Tuning a minibinder against an RCK N-terminal domain

The starting design is a helical minibinder of 70 residues that rests its first and fourth helices on an RCK N-terminal domain-containing protein. All structures and outcomes described here are predicted by a model, and none is measured in an experiment.

Target sequence: MFVLIVGAGRVGSAVAKTALAAGHQVSVLDEDPLSHERLDVGEEGTWEDRGGRFTVGTALEIDALLEAGVEDADAFIAATDGDNTNLVIAQIAARRFQVERVIVRVMDPLRAAWYAEQGLETISPTAHAIDMFEKALGLD

Starting binder: MTKVEKIILDGADAMTNQMSPEEAKKKVPRSEVEKLSIEELEEAVEKFEIVKLVAVIEEMLKEVLEEKKQ

A model of the two together, with the target as the first chain:
């Protein structure tokens, strides 16, 4: 499938590399050109040599989303560091471009209910970590 | 960050924090909206409609846009 990942931080770049190694088409969009380096860490050849696509731009701009291939995306992952940015770009992908699967990282777990009410598939690393610590201590 | 991007992210912040209309207007005052060009206002209105951001700010954006087109 074609996966568009916005945000090449630690999470986004790791998911991008795993998806590409699994044989998917992967496009990464990040406003910081230095984020490209994370896609090459521990790999042979550049991201592009391995078949990956990288676009520099802000996903808040429709033209950047188009350049990154949002119209061809089967899945869209909003994984920037900003919850409000992730909300906005995920809704653009879902509503304007009708991407079939949109997954949103929510850093603030108090916002997760609002994101879920919009019909977005959410991943809350903080809520997940809390659950894991509570299970480890038998506090579930 | 552009003026439009700031307004859109402030609108998202107002929405996710469930701000009252009065709180939202303090976050995105009309005086800042009036500084936008017609093109910037059209972009902001489109994104507020797509994302379903805070209605009071969307209405303000539309009012200022209509005023500038006359």
């Amino acid at each position: 499938m074609f996966v568009l990942i916005v945000g090449a931080g630690r999470v986004g770049s790791a998911v991008a590399k795993t998806a590409l190694a699994a044989g998917h088409q992967v496009s990464v969009l990040d406003e910081d050109p230095l984020s490209h380096e994370r896609l090459d860490v521990g790999e042979e050849g550049t991201w592009e040599d391995r078949g990956g696509r990288f676009t520099v731009g802000t996903a808040l701009e429709i033209d950047a989303l188009l350049e990154a291939g949002v119209e061809d995306a089967d899945a869209f992952i909003a994984a920037t560091d900003g919850d409000n940015t992730n909300l906005v770009i995920a809704q653009i992908a879902a509503r304007r471009f009708q991407v079939e699967r949109v997954i949103v990282r929510v850093m603030d777990p108090l916002r997760a209910a609002w994101y879920a009410e919009q019909g977005l598939e959410t991943i809350s690393p903080t809520a997940h970590a809390i659950d894991m610590f509570e299970k480890a201590l038998g506090l579930d | 960050m552009t003026k439009v991007e700031k307004i859109i992210l402030d609108g998202a912040d107002a929405m996710t924090n469930q701000m009252s209309p009065e709180e939202a207007k303090k976050k995105v005052p009309r005086s800042e909206v009036e500084k936008l060009s017609i093109e910037e206002l059209e972009e902001a209105v489109e994104k507020f409609e797509i994302v379903k951001l805070v209605a009071v700010i969307e209405e303000m954006l539309k009012e200022v846009l209509e005023e500038k087109k006359q």

Along binder helix 1, E5 lies against target L60, close to the like charge of target E61. Binder I8 meets V88, L9 nestles among L60, N84 and T85, and A12 touches N84. Binder D13 forms a hydrogen bond with N84 and a salt bridge with R111, while M15 and T16 lean on the target's W114 ring.

Along binder helix 4, E46 pairs with target R96, and K47 hydrogen bonds to the backbone of target L60. Binder I50 covers I92 and R96 and makes a backbone hydrogen bond to R95, while V51 fits against V88 and Q91. In the following loop, binder K52 lies beside target R95, another positive charge.

Round 1. Problem: What happens when M15A in helix 1 is combined with E46Q in helix 4? Solution: The variant ranks far worse than the starting design, which remains the incumbent, the best design so far. No reliable binding pose emerges. Alanine removes most of the side chain that lies on target W114, and glutamine removes the charge that pairs with target R96, but their separate costs are unknown.

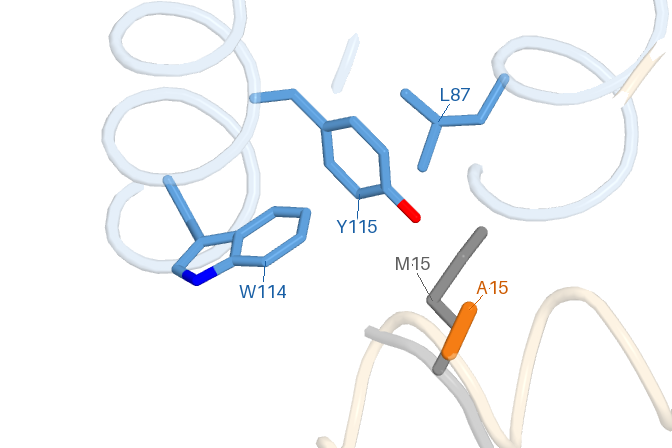
Binder M15A near target L87, W114 and Y115, with the old side chain gray, the new one orange and target residues blue. The close-ups each come from a single predicted structure, whose polar contacts are dashed; the text goes by what most predictions agree on, which may be fewer bonds.

Round 2. Problem: How does V51A, a smaller side chain in helix 4, fare? Solution: Predicted affinity is lower, and the binder's placement becomes uncertain. Valine reaches target V88 and Q91, and alanine's lone methyl group probably leaves that space underfilled.

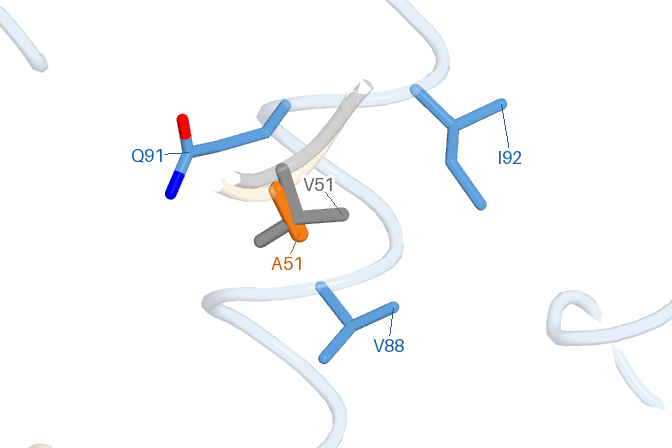
Binder V51A beside target V88, Q91 and I92.

Round 3. Problem: What does K47I in helix 4 do to the starting design? Solution: It is predicted to be severely damaging, with no dependable pose. Lysine donates a hydrogen bond to the backbone of target L60, which an isoleucine side chain cannot do. In this version of the binder, that bond may help hold helix 4 in place.

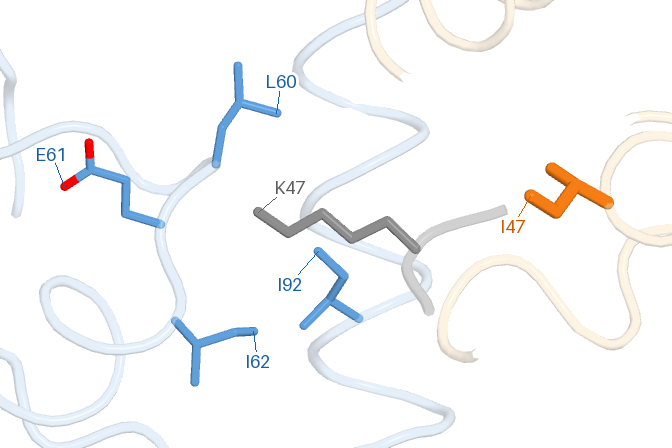
Binder K47I, overlaid on the earlier pose, with target L60, E61, I62 and I92.

Round 4. Problem: What follows from T16S in helix 1 together with K52P in the loop after helix 4? Solution: The pair comes out far behind in the prediction, and its position on the target is unresolved. Serine lacks the methyl group that threonine can offer target W114. Proline replaces the lysine beside target R95 and constrains the backbone next to binder V51. Either substitution, or both, could be responsible.

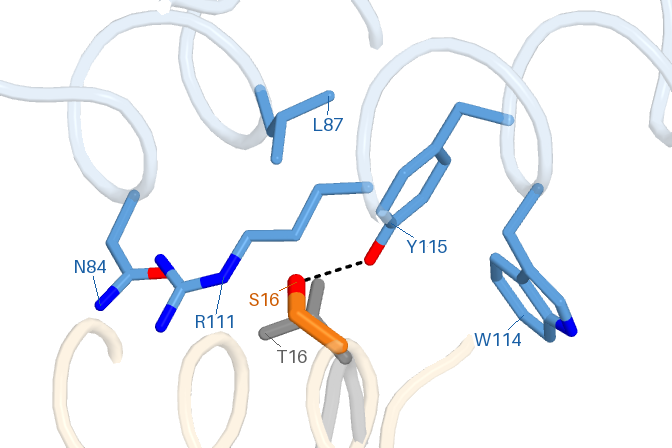
Binder T16S among target N84, L87, R111, W114 and Y115.

Round 5. Problem: How does helix 4 respond to two aromatic rings, E46Y and K47F? Solution: The predicted effect is strongly negative, and no convincing complex forms. The new side chains cannot reproduce the salt bridge to target R96 or lysine's hydrogen bond to target L60. Their bulk may also crowd the interface, although neither is tested alone.

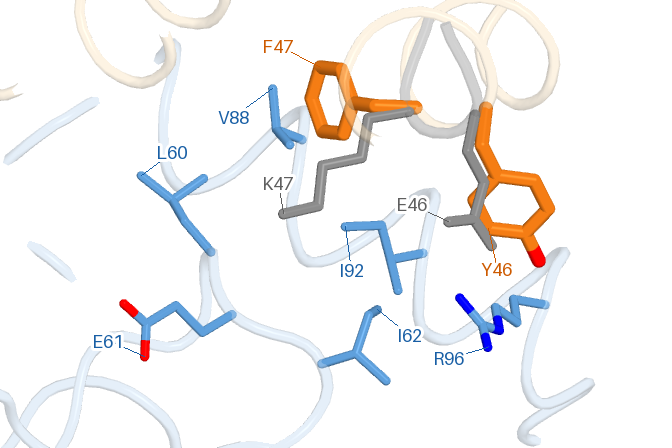
Binder E46Y and K47F, overlaid on the earlier pose, near target L60, I62, I92 and R96.

Round 6. Problem: Where do E5A and L9Q, both in helix 1, leave the design? Solution: It ranks far worse and has no well-defined pose. Alanine removes a negative charge near target E61 but also shortens a side chain resting on L60. Glutamine puts a polar amide where leucine fits among target L60, N84 and T85. Lost packing at one or both positions plausibly outweighs any relief of repulsion.

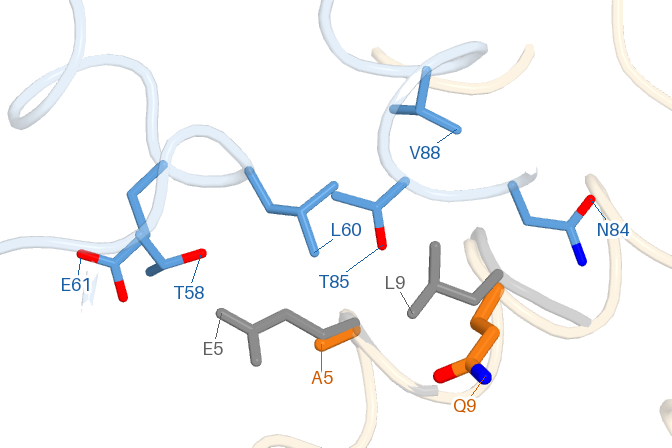
Binder E5A and L9Q, overlaid on the earlier pose, near target L60, E61, N84 and T85.

Round 7. Problem: What is the effect of one extra carbon in helix 4, through V51I? Solution: The variant comes out behind in the prediction. Isoleucine keeps valine's contacts with target V88 and Q91 and also reaches I92, so the contacts alone do not explain the decline. Taken with V51A, the result suggests a site sized for valine.

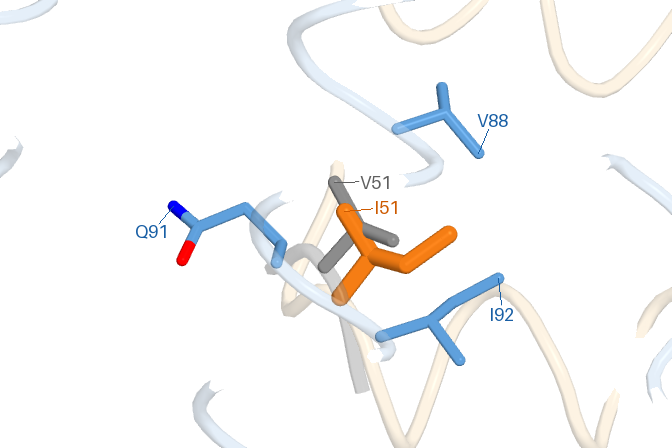
Binder V51I beside target V88, Q91 and I92.

Round 8. Problem: How does T16V in helix 1 perform alongside E43R in helix 4? Solution: Predicted affinity is higher, and this variant becomes the incumbent. Valine exchanges threonine's hydroxyl for a methyl and lies against target R111 as well as W114. Binder E43 has no lasting target contact, whereas R43 grazes the oppositely charged E61. Elsewhere, the backbone of binder V51 gains a hydrogen bond to target R95, K52 draws away from R95, and E46 loses its salt bridge with R96. Better nonpolar packing and better charge matching may both contribute, so the credit belongs to the pair.

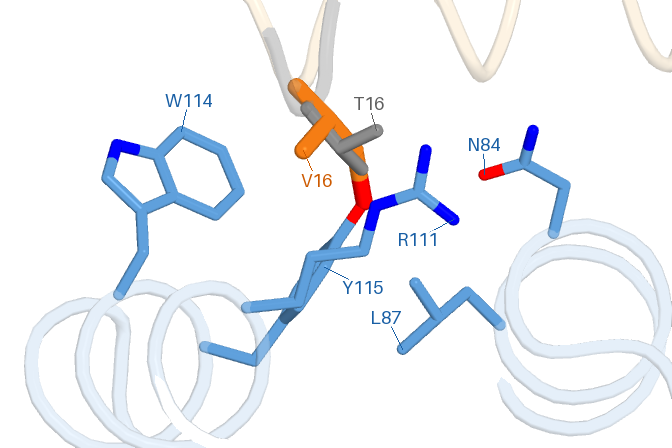
Binder T16V among target N84, L87, R111, W114 and Y115.

Round 9. Problem: What comes of shortening two helix 4 side chains with E46D and I50S? Solution: The combination is predicted to be highly damaging, and the binder cannot be placed reliably. In the incumbent, E46 only brushes target I62, while I50 rests on I92 and R96. Losing that nonpolar cover to a small, polar serine is a plausible cause, though E46D may share the cost.

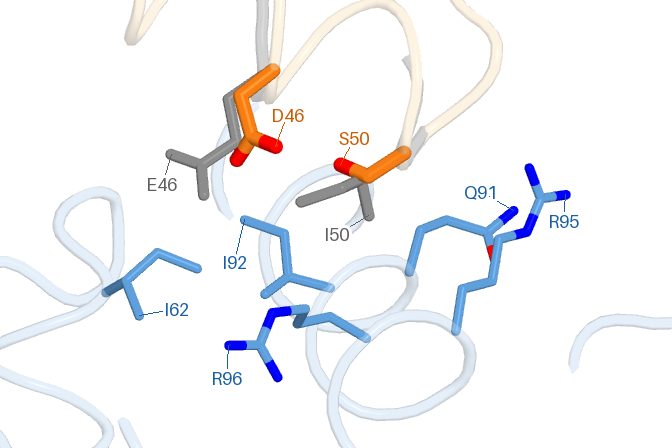
Binder E46D and I50S, overlaid on the earlier pose, near target I62, I92, R95 and R96.

Round 10. Problem: What does K47I do in a binder carrying V16 and R43? Solution: It is predicted to be advantageous and joins the incumbent. In this background K47 lies against target I92 instead of bonding to the L60 backbone, and isoleucine keeps that contact with a wholly nonpolar side chain. Binder R43 also settles against target E61, and E46 against I62. The reversal from round 3 suggests that a substitution's value depends on the job the old residue is currently doing.

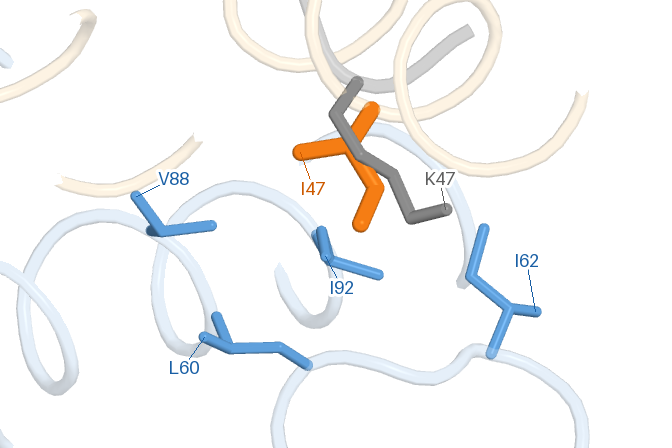
Binder K47I with target L60, I62, V88 and I92.

Round 11. Problem: How does D13Y in helix 1 compare with the incumbent? Solution: It ranks far worse, leaving no trustworthy pose. Aspartate hydrogen bonds to target N84 and pairs with R111. Tyrosine gives up the charge and brings a long aromatic side chain that may not fit beside those residues.

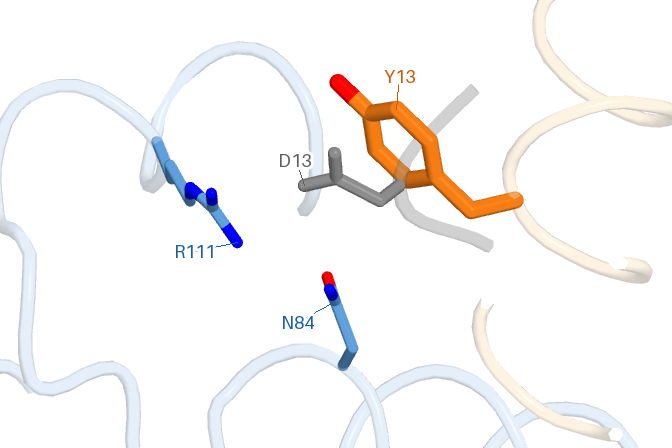
Binder D13Y, overlaid on the earlier pose, with target N84 and R111.

Round 12. Problem: What results from L9A in helix 1 plus E46Q in helix 4? Solution: Predicted affinity is much lower, and the arrangement of the complex is uncertain. Alanine is probably too short to fill leucine's place among target L60, N84 and T85, while glutamine alters the residue resting on I62. As in round 6, suspicion falls on the loss of L9, but a second substitution prevents a firm conclusion.

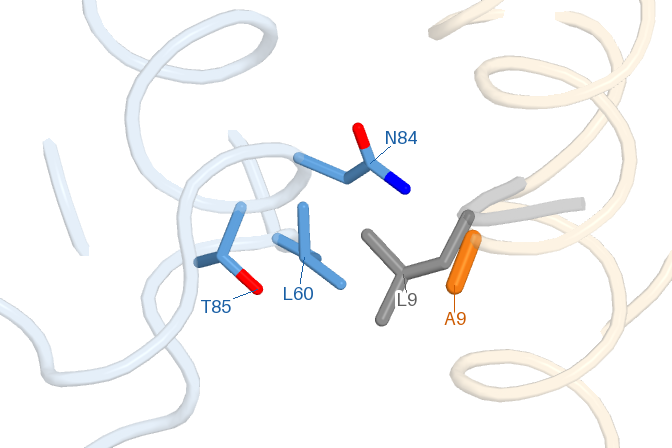
Binder L9A, overlaid on the earlier pose, with target L60, N84 and T85.

Round 13. Problem: What happens when R43W trades a charge for an aromatic ring in helix 4? Solution: The ranking is about the same, so the incumbent keeps R43. Arginine lies against target E61 and forms a salt bridge with it. Tryptophan instead covers L60 and E61 and hydrogen bonds to the L60 backbone, while contact with target I62 passes from binder E46 to I47. The gains and losses appear to balance.

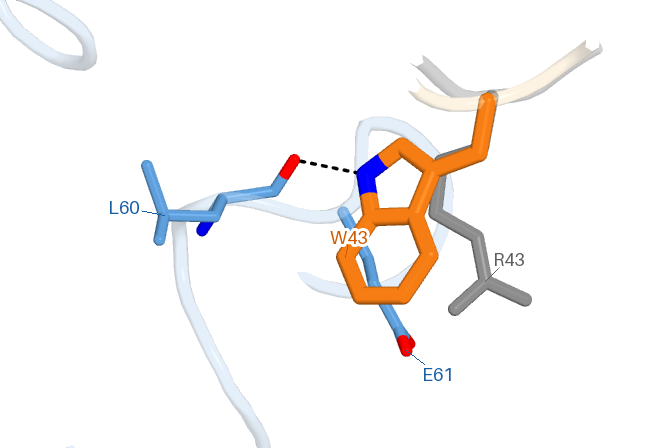
Binder R43W beside target L60 and E61.

Round 14. Problem: How does V54P, in the loop after helix 4, affect the design? Solution: The predicted effect is positive, and P54 is carried forward. Neither valine nor proline keeps a contact with the target here, but binder E46 regains its salt bridge with target R96. Proline may stiffen the loop and so help position the helix, though the contacts cannot establish this.

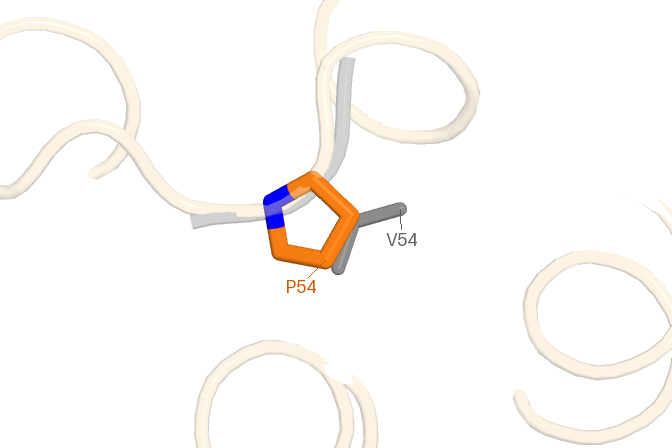
Binder V54P, with no target residue near enough to be drawn.

Round 15. Problem: What does removing a loop charge with K52Q do? Solution: It is predicted to be tolerated, ranking about level, and the incumbent stands. Lysine only skims target R95, whereas neutral glutamine hydrogen bonds to it. A bond at the edge of an interface competes with water, which may be why it brings no clear gain.

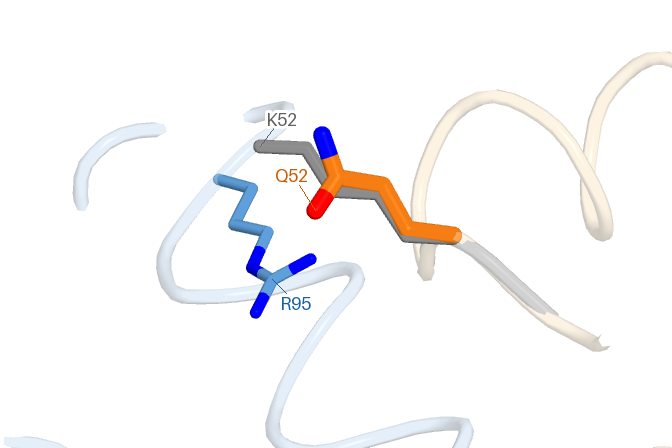
Binder K52Q beside target R95.

Round 16. Problem: How does the design fare with I50Y in helix 4? Solution: It falls far behind in the prediction. Tyrosine keeps the backbone hydrogen bond to target R95 and lies along R95 and R96, but gives up isoleucine's contact with I92. Binder I47 also leaves I92, and E46 leaves I62. Binder V51 reaches I92 but loses its backbone bond to R95, while the K52 backbone gains one to Q91. The larger ring seems to disturb the seating of helix 4.

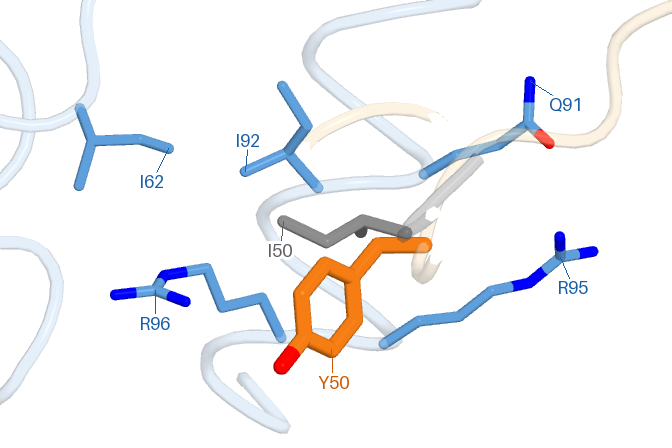
Binder I50Y among target I62, Q91, I92, R95 and R96.

Round 17. Problem: What is the effect of D13H in helix 1? Solution: Predicted affinity is essentially unchanged, and the incumbent retains D13. Histidine makes only glancing contact with target N84 and R111, in place of aspartate's hydrogen bond and salt bridge, and binder E46 loses its pairing with R96. These bonds therefore look dispensable here, which points to tyrosine's size or shape as the likelier trouble in round 11.

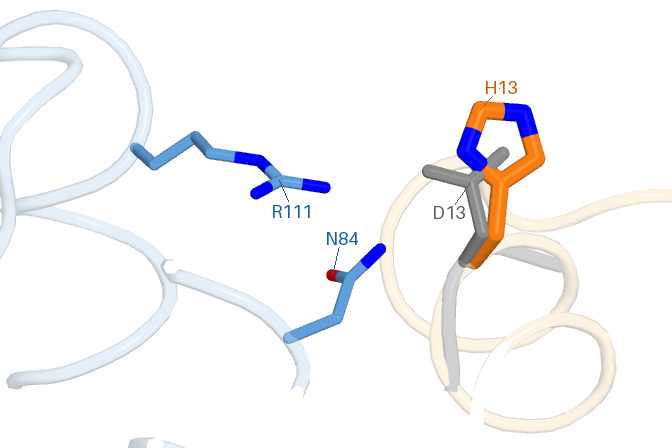
Binder D13H with target N84 and R111.

Round 18. Problem: What happens when V51N places an amide in helix 4? Solution: The variant ranks far worse, and the binder shifts on the target. Valine's contacts with target V88 and Q91 and its backbone bond to R95 disappear, leaving asparagine just brushing L87. In helix 1, E5 loses a hydrogen bond to target T58 and M15 parts from W114. A polar group probably suits the surface around V88 poorly, with consequences across the interface.

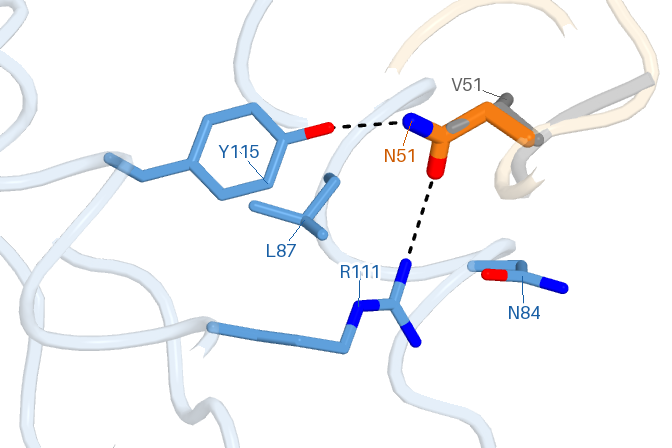
Binder V51N, with the old binder overlaid on the new pose, near target N84, L87, R111 and Y115.

The best design overall is the incumbent from round 14, carrying T16V, E43R, K47I and V54P. It ranks far better than the starting design, and its interface is predicted with confidence.

Final binder: MTKVEKIILDGADAMVNQMSPEEAKKKVPRSEVEKLSIEELERAVEIFEIVKLPAVIEEMLKEVLEEKKQ

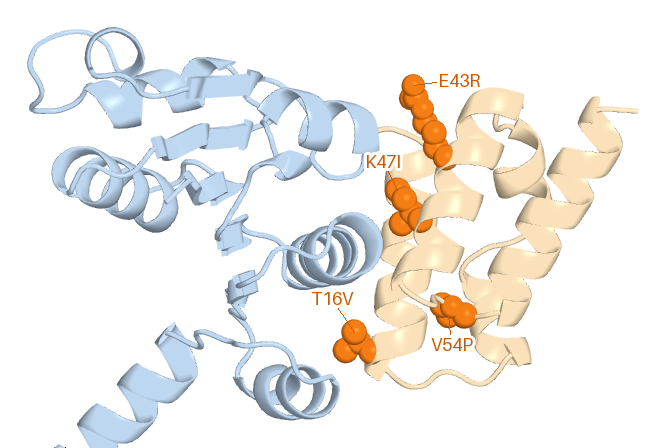
The whole final complex, with the target pale blue, the binder pale orange and side chains that differ from the start as orange spheres.

For this target, the predictions favor closely fitted nonpolar side chains on two helices. On binder helix 4, that means isoleucine at 50 against target I92 and R96, and valine at 51 against V88 and Q91. Isoleucine at 47 suits target I92, but is favored only after V16 and R43 are in place. On helix 1, the favored design keeps I8 on target V88, L9 among L60, N84 and T85, and M15 and V16 on W114. The evidence for positions 9, 15 and 16 comes from paired substitutions, and position 8 is untested.

The predictions allow more freedom at several polar positions: arginine or tryptophan at binder 43 facing target E61, aspartate or histidine at 13, and lysine or glutamine at 52. They also favor proline at 54, away from direct contact. They argue against tyrosine at 13 or 50, against a smaller, larger or polar replacement for V51, and, less certainly, against shrinking L9, M15 or I50 or making L9 polar.